Q: The target is the toxin MazF from Yersiniaceae: MIEYVPDAGDVVWLRTANGHQVVLVISAQAYNRRVGRMLCCPVTVDLKGYPFEVPLGGDPASAALADQLTSLDWRPRDAQLRGRAEPPALNAVRKLAHVLIG

The starting nanobody, numbered sequentially like the target, is: QVQLQESGGGLVQAGGSLRLSCAVSGSTSNVLAYDWYRQAPGKQRELVASLGRTGTTYYADSVKGRFTITRDNAKNTVYLQMNSLKPEDTAVYYCHAVAANLRSPVLEYHYWGQGTQVTVSS

Predicted starting complex, target first:
């Protein structure tokens, strides 16, 4: 059986010590596979109108929090695919991250 | 849509062993993980062990090396093997399942059993 490897644009469920969370994967699959980590942003349905909320759509509506970029080990967190972001949404997250990093 | 029923609890001497069982029925194809939680008197419910669909396990520090979570797919049963039991392990143990919501990638369903009492005497 082929192991699932997160790829950029994937919406992924993770088991964490603080419970479960859903993230949008930003880093490329080749990096994720080779290193065993991934860069990702949290996804939430608790929308506040915050400027770094990038809409992902859906019902209920959800957004990625582009300013909360982090690096996580995805294998011990039991990463499981839940869906994929549309390309414009992934691109918007990447652009906001670039602005923040310079 | 997922039903969970625990069994195997009881009274056991410190240092002893006990195996909890969680019979799983209903539609399980969307279950992401099975967990065991426990709640001791006067404390909040805490995650003890987790077994993900991919086989990945998690254990709370307080039980690492003593507890093992497993699943028998043929019997649709999740187990918690508890070895080297301590009085501090006394609690009601709950089986839990988290399942994918097919209409939303960000929402999930949570299912709980009724709980089984484990009492460890010194």
């Amino acid at each position: 059986m082929i192991e699932y490897v997160p790829d950029a644009g994937d919406v992924v469920w993770l088991r964490t010590a603080n419970g479960h969370q859903v993230v949008l994967v930003i880093s490329a699959q080749a990096y994720n596979r080779r290193v065993g980590r991934m860069l990702c942003c949290p996804v939430t349905v608790d929308l506040k109108g915050y400027p770094f909320e990038v809409p992902l759509g859906g019902d209920p509506a959800s957004a990625a929090l582009a300013d909360q970029l982090t690096s996580l080990d995805w294998r011990p967190r039991d990463a499981q695919l839940r869906g994929r972001a549309e390309p414009p949404a992934l691109n918007a997250v990447r652009k906001l991250a670039h602005v923040l990093i310079g | 849509q997922v039903q969970l029923q625990e069994s195997g609890g009881g009274l056991v001497q410190a240092g002893g062993s006990l195996r909890l069982s969680c019979a799983v029925s209903g539609s399980t194809s969307n279950v992401l993980a099975y967990d065991w939680y426990r709640q001791a008197p006067g404390k909040q419910r805490e995650l003890v062990a987790s077994l993900g669909r991919t086989g990945t396990t998690y254990y709370a520090d307080s039980v690492k090396g003593r507890f093992t979570i497993t699943r028998d797919n043929a019997k649709n049963t999740v187990y918690l093997q508890m070895n080297s039991l301590k009085p501090e392990d006394t609690a009601v143990y709950y089986c839990h399942a988290v399942a994918a919501n097919l209409r939303s990638p960000v929402l999930e369903y949570h299912y709980w059993g009724q709980g089984t009492q484990v009492t460890v005497s010194s």

A: Nothing here is measured; every structure and every effect on binding is a model's prediction.

Q: The nanobody's S50, in CDR2, rests against target R15, and V106, in CDR3, against target V43, V45 and S62. What is the expected binding outcome of S50M/V106Y?

A: Probably much weaker binding. The model cannot place this mutant with confidence. Both swaps add bulk, so crowding is plausible at either site. The starting sequence remains the working design.

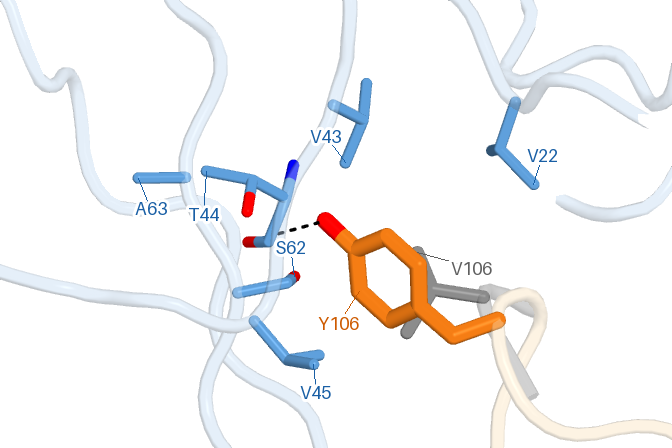
V106Y beside target V43, V45 and S62, with the old side chain gray, the new one orange and target residues blue. Each close-up shows one of several predicted models, with close polar atoms joined by dashes; the text counts only contacts that most of the models share.

Q: R53 in CDR2 hydrogen-bonds to target Q80, while P105 in CDR3 lies against target R82 and makes a backbone hydrogen bond to it. How does R53D/P105V look?

A: Very poor: predicted binding deteriorates sharply, and no reliable complex emerges. Aspartate may be too short to reach Q80, or losing proline may loosen the loop. Neither swap stays.

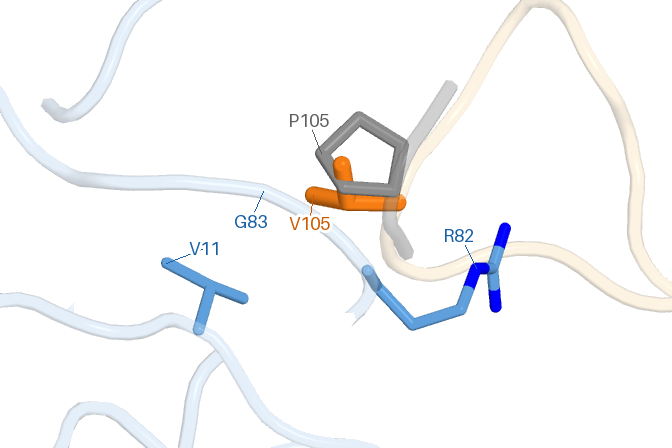
P105V with target V11, R82 and G83.

Q: T56 in CDR2 touches target P76 and D78, and A100 in CDR3 touches target R82. Is T56V/A100E predicted to be the better binder?

A: Yes, predicted better, and it becomes the working design. E100 keeps the contact with R82 and adds a salt bridge. V56 sits against D78, and the nanobody's T54 now meets target Q80. Charge pairing is an appealing explanation, though the swaps come together.

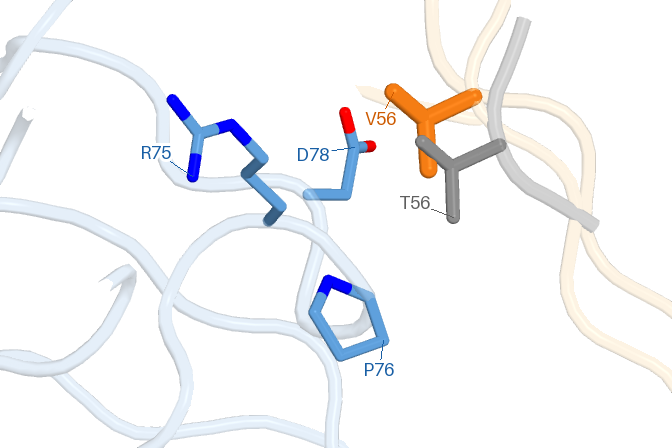
T56V with target R75, P76 and D78.

Q: What binding is expected from E100P, which replaces that glutamate paired with target R82?

A: Probably diminished binding. Proline hardly reaches R82 and cannot form a salt bridge. That suggests the charge pair matters, although proline may also constrain the backbone. E100 stays.

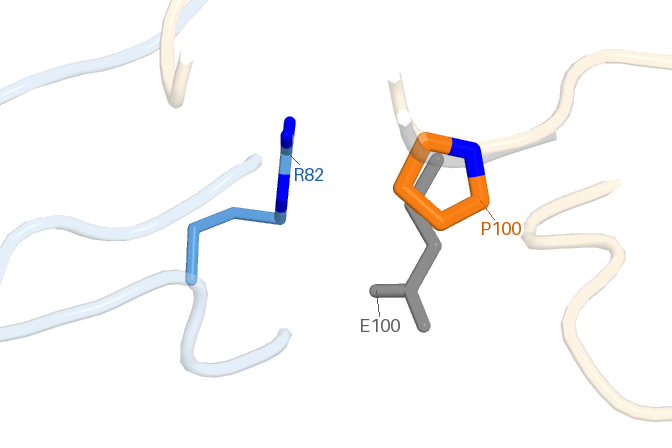
E100P next to target R82.

Q: In CDR3, N101 has a backbone hydrogen bond with target R82, and R103 a salt bridge with target D59. How does N101Q/R103F look?

A: Poor; predicted binding deteriorates. Q101 only grazes R82, and F103, having no charge, makes little contact with D59. Either lost interaction could account for it, and both swaps are dropped.

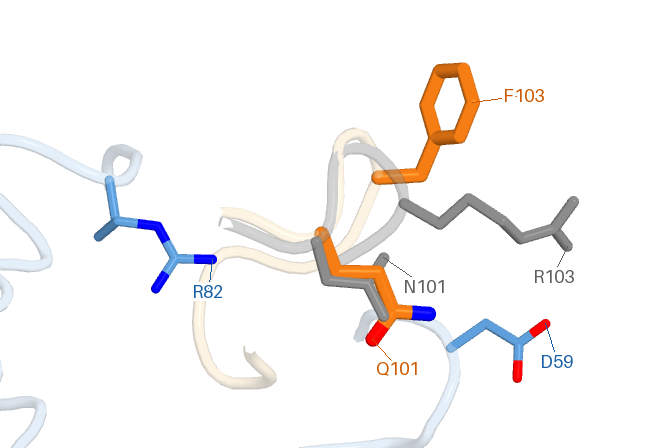
N101Q/R103F with target D59 and R82.

Q: L32 in CDR1 nestles against target W13 and Q80, with a backbone hydrogen bond to Q80. E108 in CDR3 hydrogen-bonds to target W13 and H20 and leans on H20. Is L32K/E108Q predicted to bind better?

A: No, predicted far worse, with no dependable placement, so it is set aside. A charged lysine may suit the tryptophan surface less well than leucine does, but E108Q could contribute too.

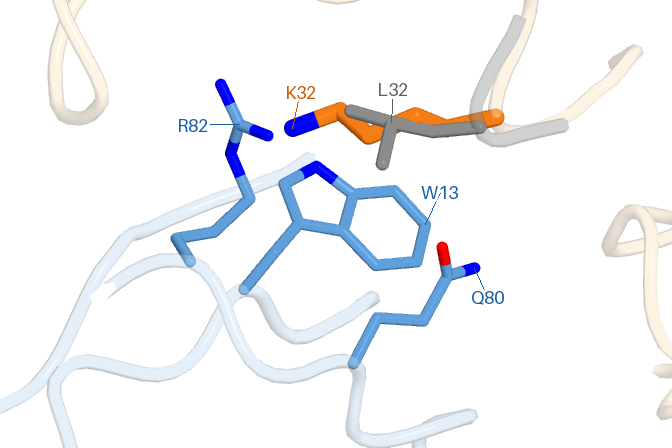
L32K among target W13, Q80 and R82.

Q: What is the expected outcome of E108V, swapping only that partner of target W13 and H20?

A: Probably improved binding, and this is the new working design. Valine gives up the hydrogen bonds but still rests on H20, and the nanobody's L32 gains contact with target R82. Perhaps those bonds do not repay the cost of stripping water from a charged group, making a compact nonpolar side chain more suitable.

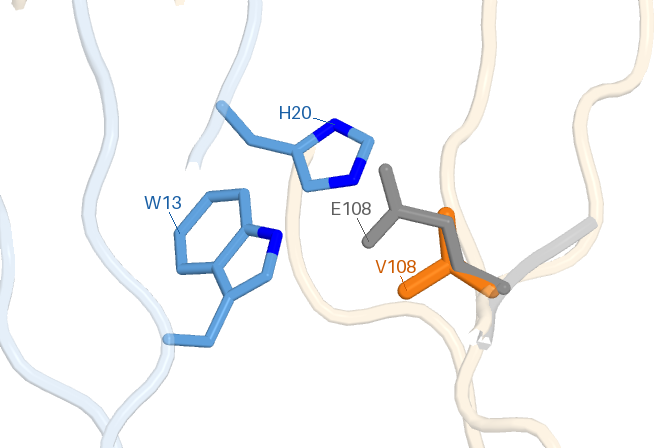
E108V beside target W13 and H20.

Q: Y58 in CDR2 now lies against target A17, while V98 in CDR3 only brushes target W13 and R15. How does Y58N/V98P look?

A: Promising: predicted binding improves, and both swaps join the working design. N58 meets R15 and hydrogen-bonds to the backbone of target P76. P98 remains peripheral, while the nanobody's P105 picks up target V11. The new hydrogen bond may help, or proline may steady CDR3; their shares cannot be separated.

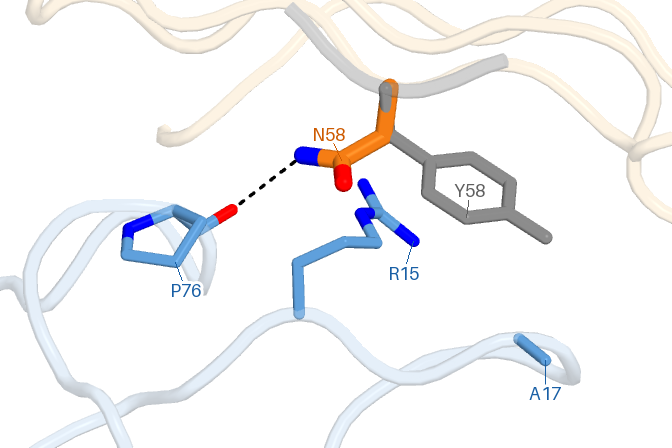
Y58N with target R15, A17 and P76.

Q: In CDR3, V106 sits on target V43 and V45, and L107 on target V45 and P60. Is V106L/L107F predicted to be the better binder?

A: No, predicted far worse, and it is discarded. L106 touches target V22, V43, T44 and S62. F107 keeps V45 and P60 and makes a backbone hydrogen bond to target R82. These contacts do not explain the drop, though the larger side chains might strain the fit.

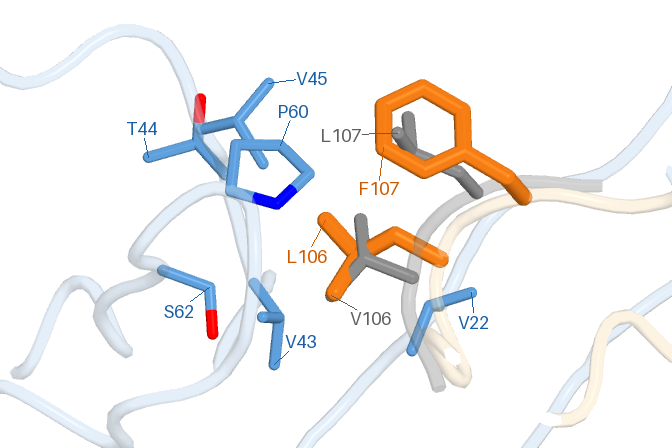
V106L/L107F against target V22, V43, T44, V45, P60 and S62.

Q: D35 in CDR1 forms a salt bridge with target R15, and N58 touches R15 while bonding to the target's P76 backbone. What is expected of D35F/N58H?

A: Probably much weaker binding; the complex cannot be modelled confidently. Phenylalanine removes R15's charge partner, and histidine may not reproduce asparagine's hydrogen bond. Either could be responsible, and D35 and N58 stay.

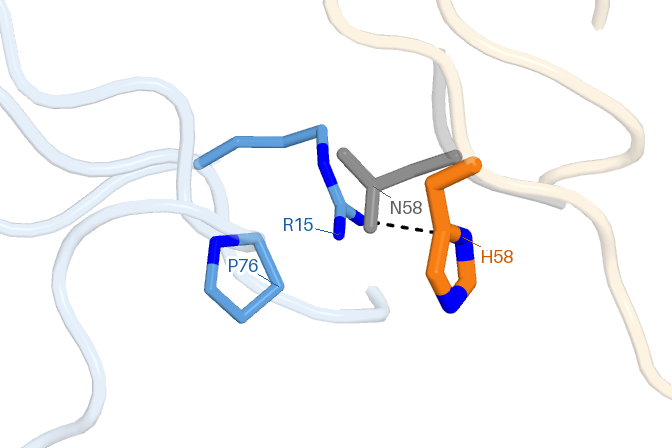
N58H near target R15 and P76.

Q: S50 now hydrogen-bonds to target R15 as well as touching it, and V108 rests on target H20. How does S50Q/V108S look?

A: Very poor; predicted binding falls steeply, so neither is kept. Q50 still touches R15 but bonds instead to the backbone of target T16 and G19, while S108 scarcely meets W13, H20 or R82. The nanobody's R53 gains a backbone hydrogen bond to target D78, but its L32, L47 and T54 lose contact with target R82, R15 and Q80, respectively. The longer glutamine may shift the interface, or serine may leave a gap.

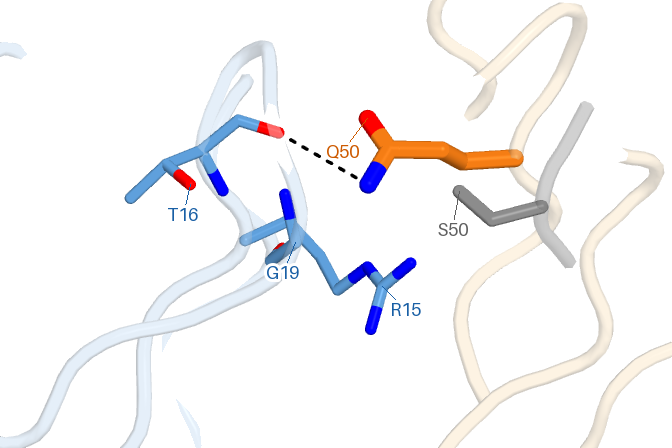
S50Q with target R15, T16 and G19.

Q: Back to N101 and its backbone hydrogen bond with target R82: is N101D predicted to bind better?

A: No, predicted comparable, so N101 stays. The bond survives, while the nanobody's L32 loses its contact with R82. Aspartate is close to asparagine in shape, which may preserve the loop, but its charge forms no salt bridge here.

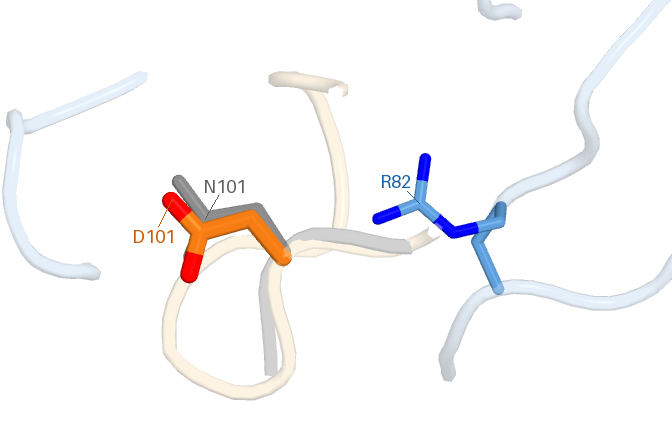
N101D next to target R82.

Q: S50 bonds to target R15, and V56 lies against target P76 and D78. What is the expected outcome of S50I/V56T?

A: Probably greatly diminished binding, with no trustworthy arrangement of the chains. Threonine at 56 is compatible with the starting complex, so suspicion falls on isoleucine, which is bulkier than serine and lacks its hydroxyl. That remains an inference, and both swaps are dropped.

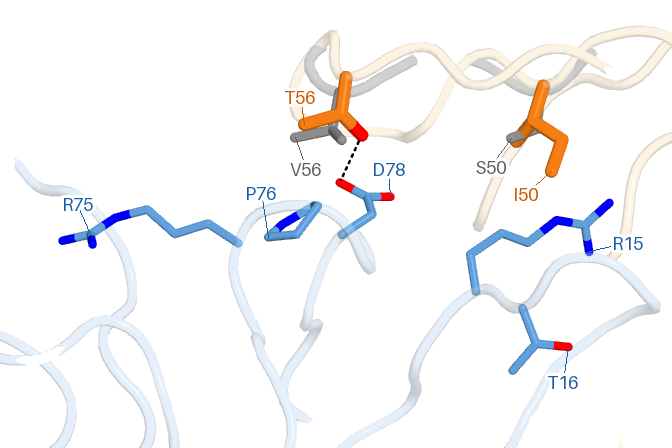
S50I/V56T with target R15, T16, R75, P76 and D78.

Q: A33 in CDR1 only skims target W13 and R15, and S104 in CDR3 has a backbone hydrogen bond with target R82. How does A33V/S104E look?

A: Very poor; predicted binding deteriorates badly, and the model settles on no convincing complex. There may be little room at 33, or glutamate may disturb the loop around R82. The working design is unchanged.

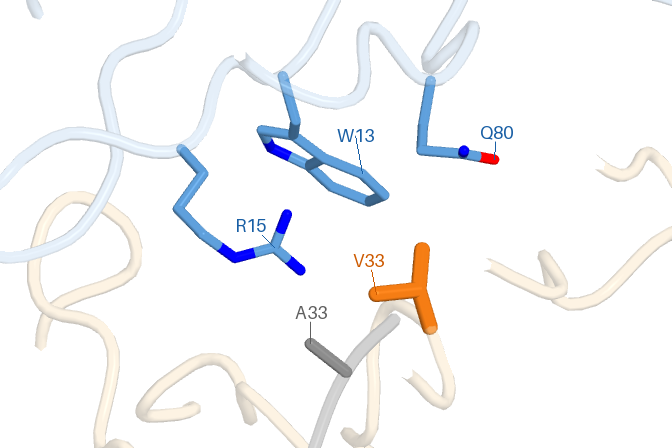
A33V near target W13, R15 and Q80.

Q: A33F/T54E changes that same alanine along with T54 in CDR2, which hydrogen-bonds to target D78 and touches Q80. Is it predicted to bind better?

A: No, predicted far worse, again without a reliable placement, and it is left behind. Glutamate would put a negative charge beside D78, and phenylalanine could crowd W13 and R15. Either would be a plausible cause.

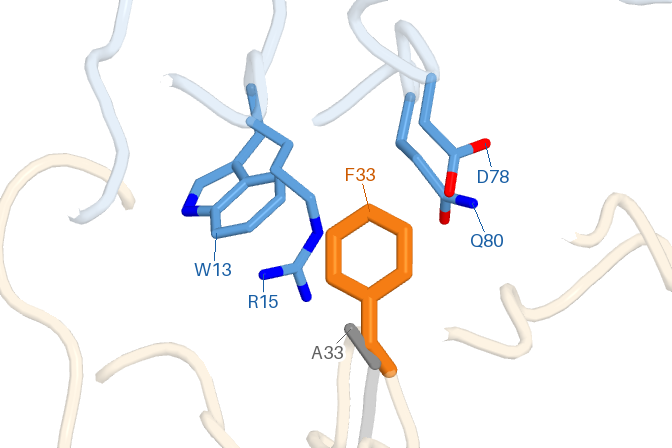
A33F among target W13, R15, D78 and Q80.

Q: What is the expected outcome of V106I, at the valine resting on target V43 and V45?

A: Probably unchanged binding, so valine stays. Isoleucine keeps those contacts and reaches target V22 and S62, but the nanobody's L32 loses target R82 and its P105 loses target V11. The gains and losses may cancel. The site seems to tolerate a slightly larger side chain with valine's branching.

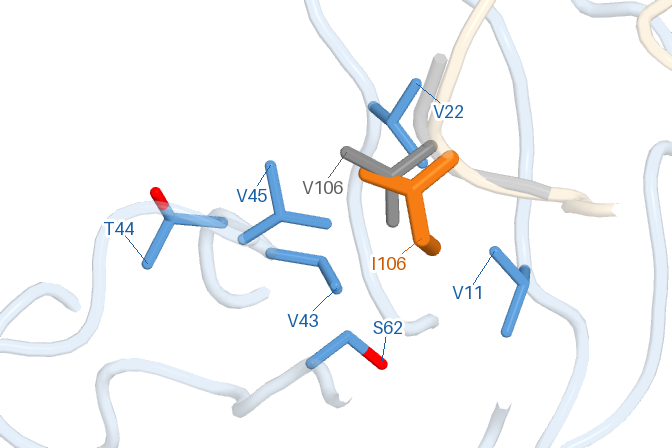
V106I with target V11, V22, V43, V45 and S62.

Q: V108 sits against target H20. How does V108L look?

A: Poor; predicted binding deteriorates, and V108 is retained. Leucine touches target W13 as well as H20, so the contacts alone do not explain the loss. Since valine outperforms both glutamate and leucine, compact shape may matter alongside nonpolar character.

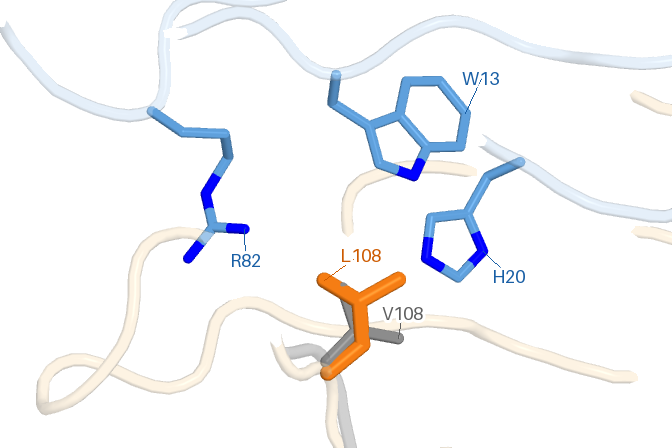
V108L beside target W13, H20 and R82.

Q: Which design comes out best overall?

A: The one carrying T56V/Y58N/V98P/A100E/E108V, predicted to bind far better than the start, with a confidently modelled interface.

Its sequence is: QVQLQESGGGLVQAGGSLRLSCAVSGSTSNVLAYDWYRQAPGKQRELVASLGRTGVTNYADSVKGRFTITRDNAKNTVYLQMNSLKPEDTAVYYCHAPAENLRSPVLVYHYWGQGTQVTVSS

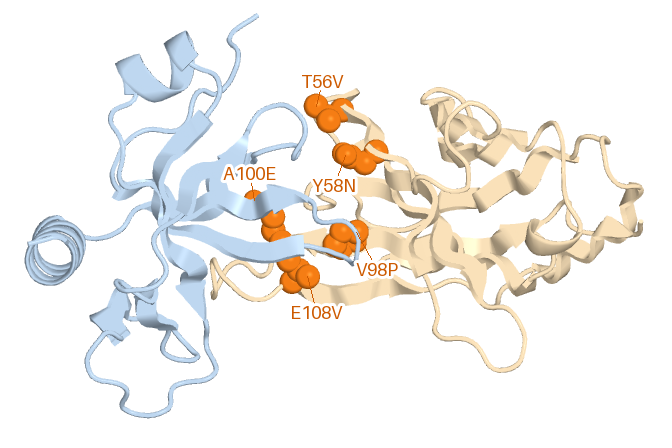
The final complex, with the target pale blue, the nanobody pale orange and side chains that differ from the start as orange spheres.

Q: What does this target want from a binder?

A: The predictions favor partners for two target arginines. R82 takes a salt bridge from the nanobody's E100 and backbone hydrogen bonds involving N101 and S104. R15 takes a salt bridge from D35 and a hydrogen bond from the small S50, with framework L47 and N58 alongside. Polar groups at 53, 54 and 58 bond to target Q80, D78 and the P76 backbone, with V56 resting nearby.

Elsewhere they favor modest nonpolar side chains: L32 on target W13, P105 on V11 and R82, valine or isoleucine at 106 on V43 and V45, L107 on V45 and P60, and valine at 108 on H20.

They disfavor proline at 100 and glutamate or leucine at 108. More tentatively, since the evidence comes from paired swaps, they argue against enlarging 33, 50 or 107, placing acid beside target D78, and removing the charge partners of target R15 or D59. Touching more of the target does not by itself improve predicted binding.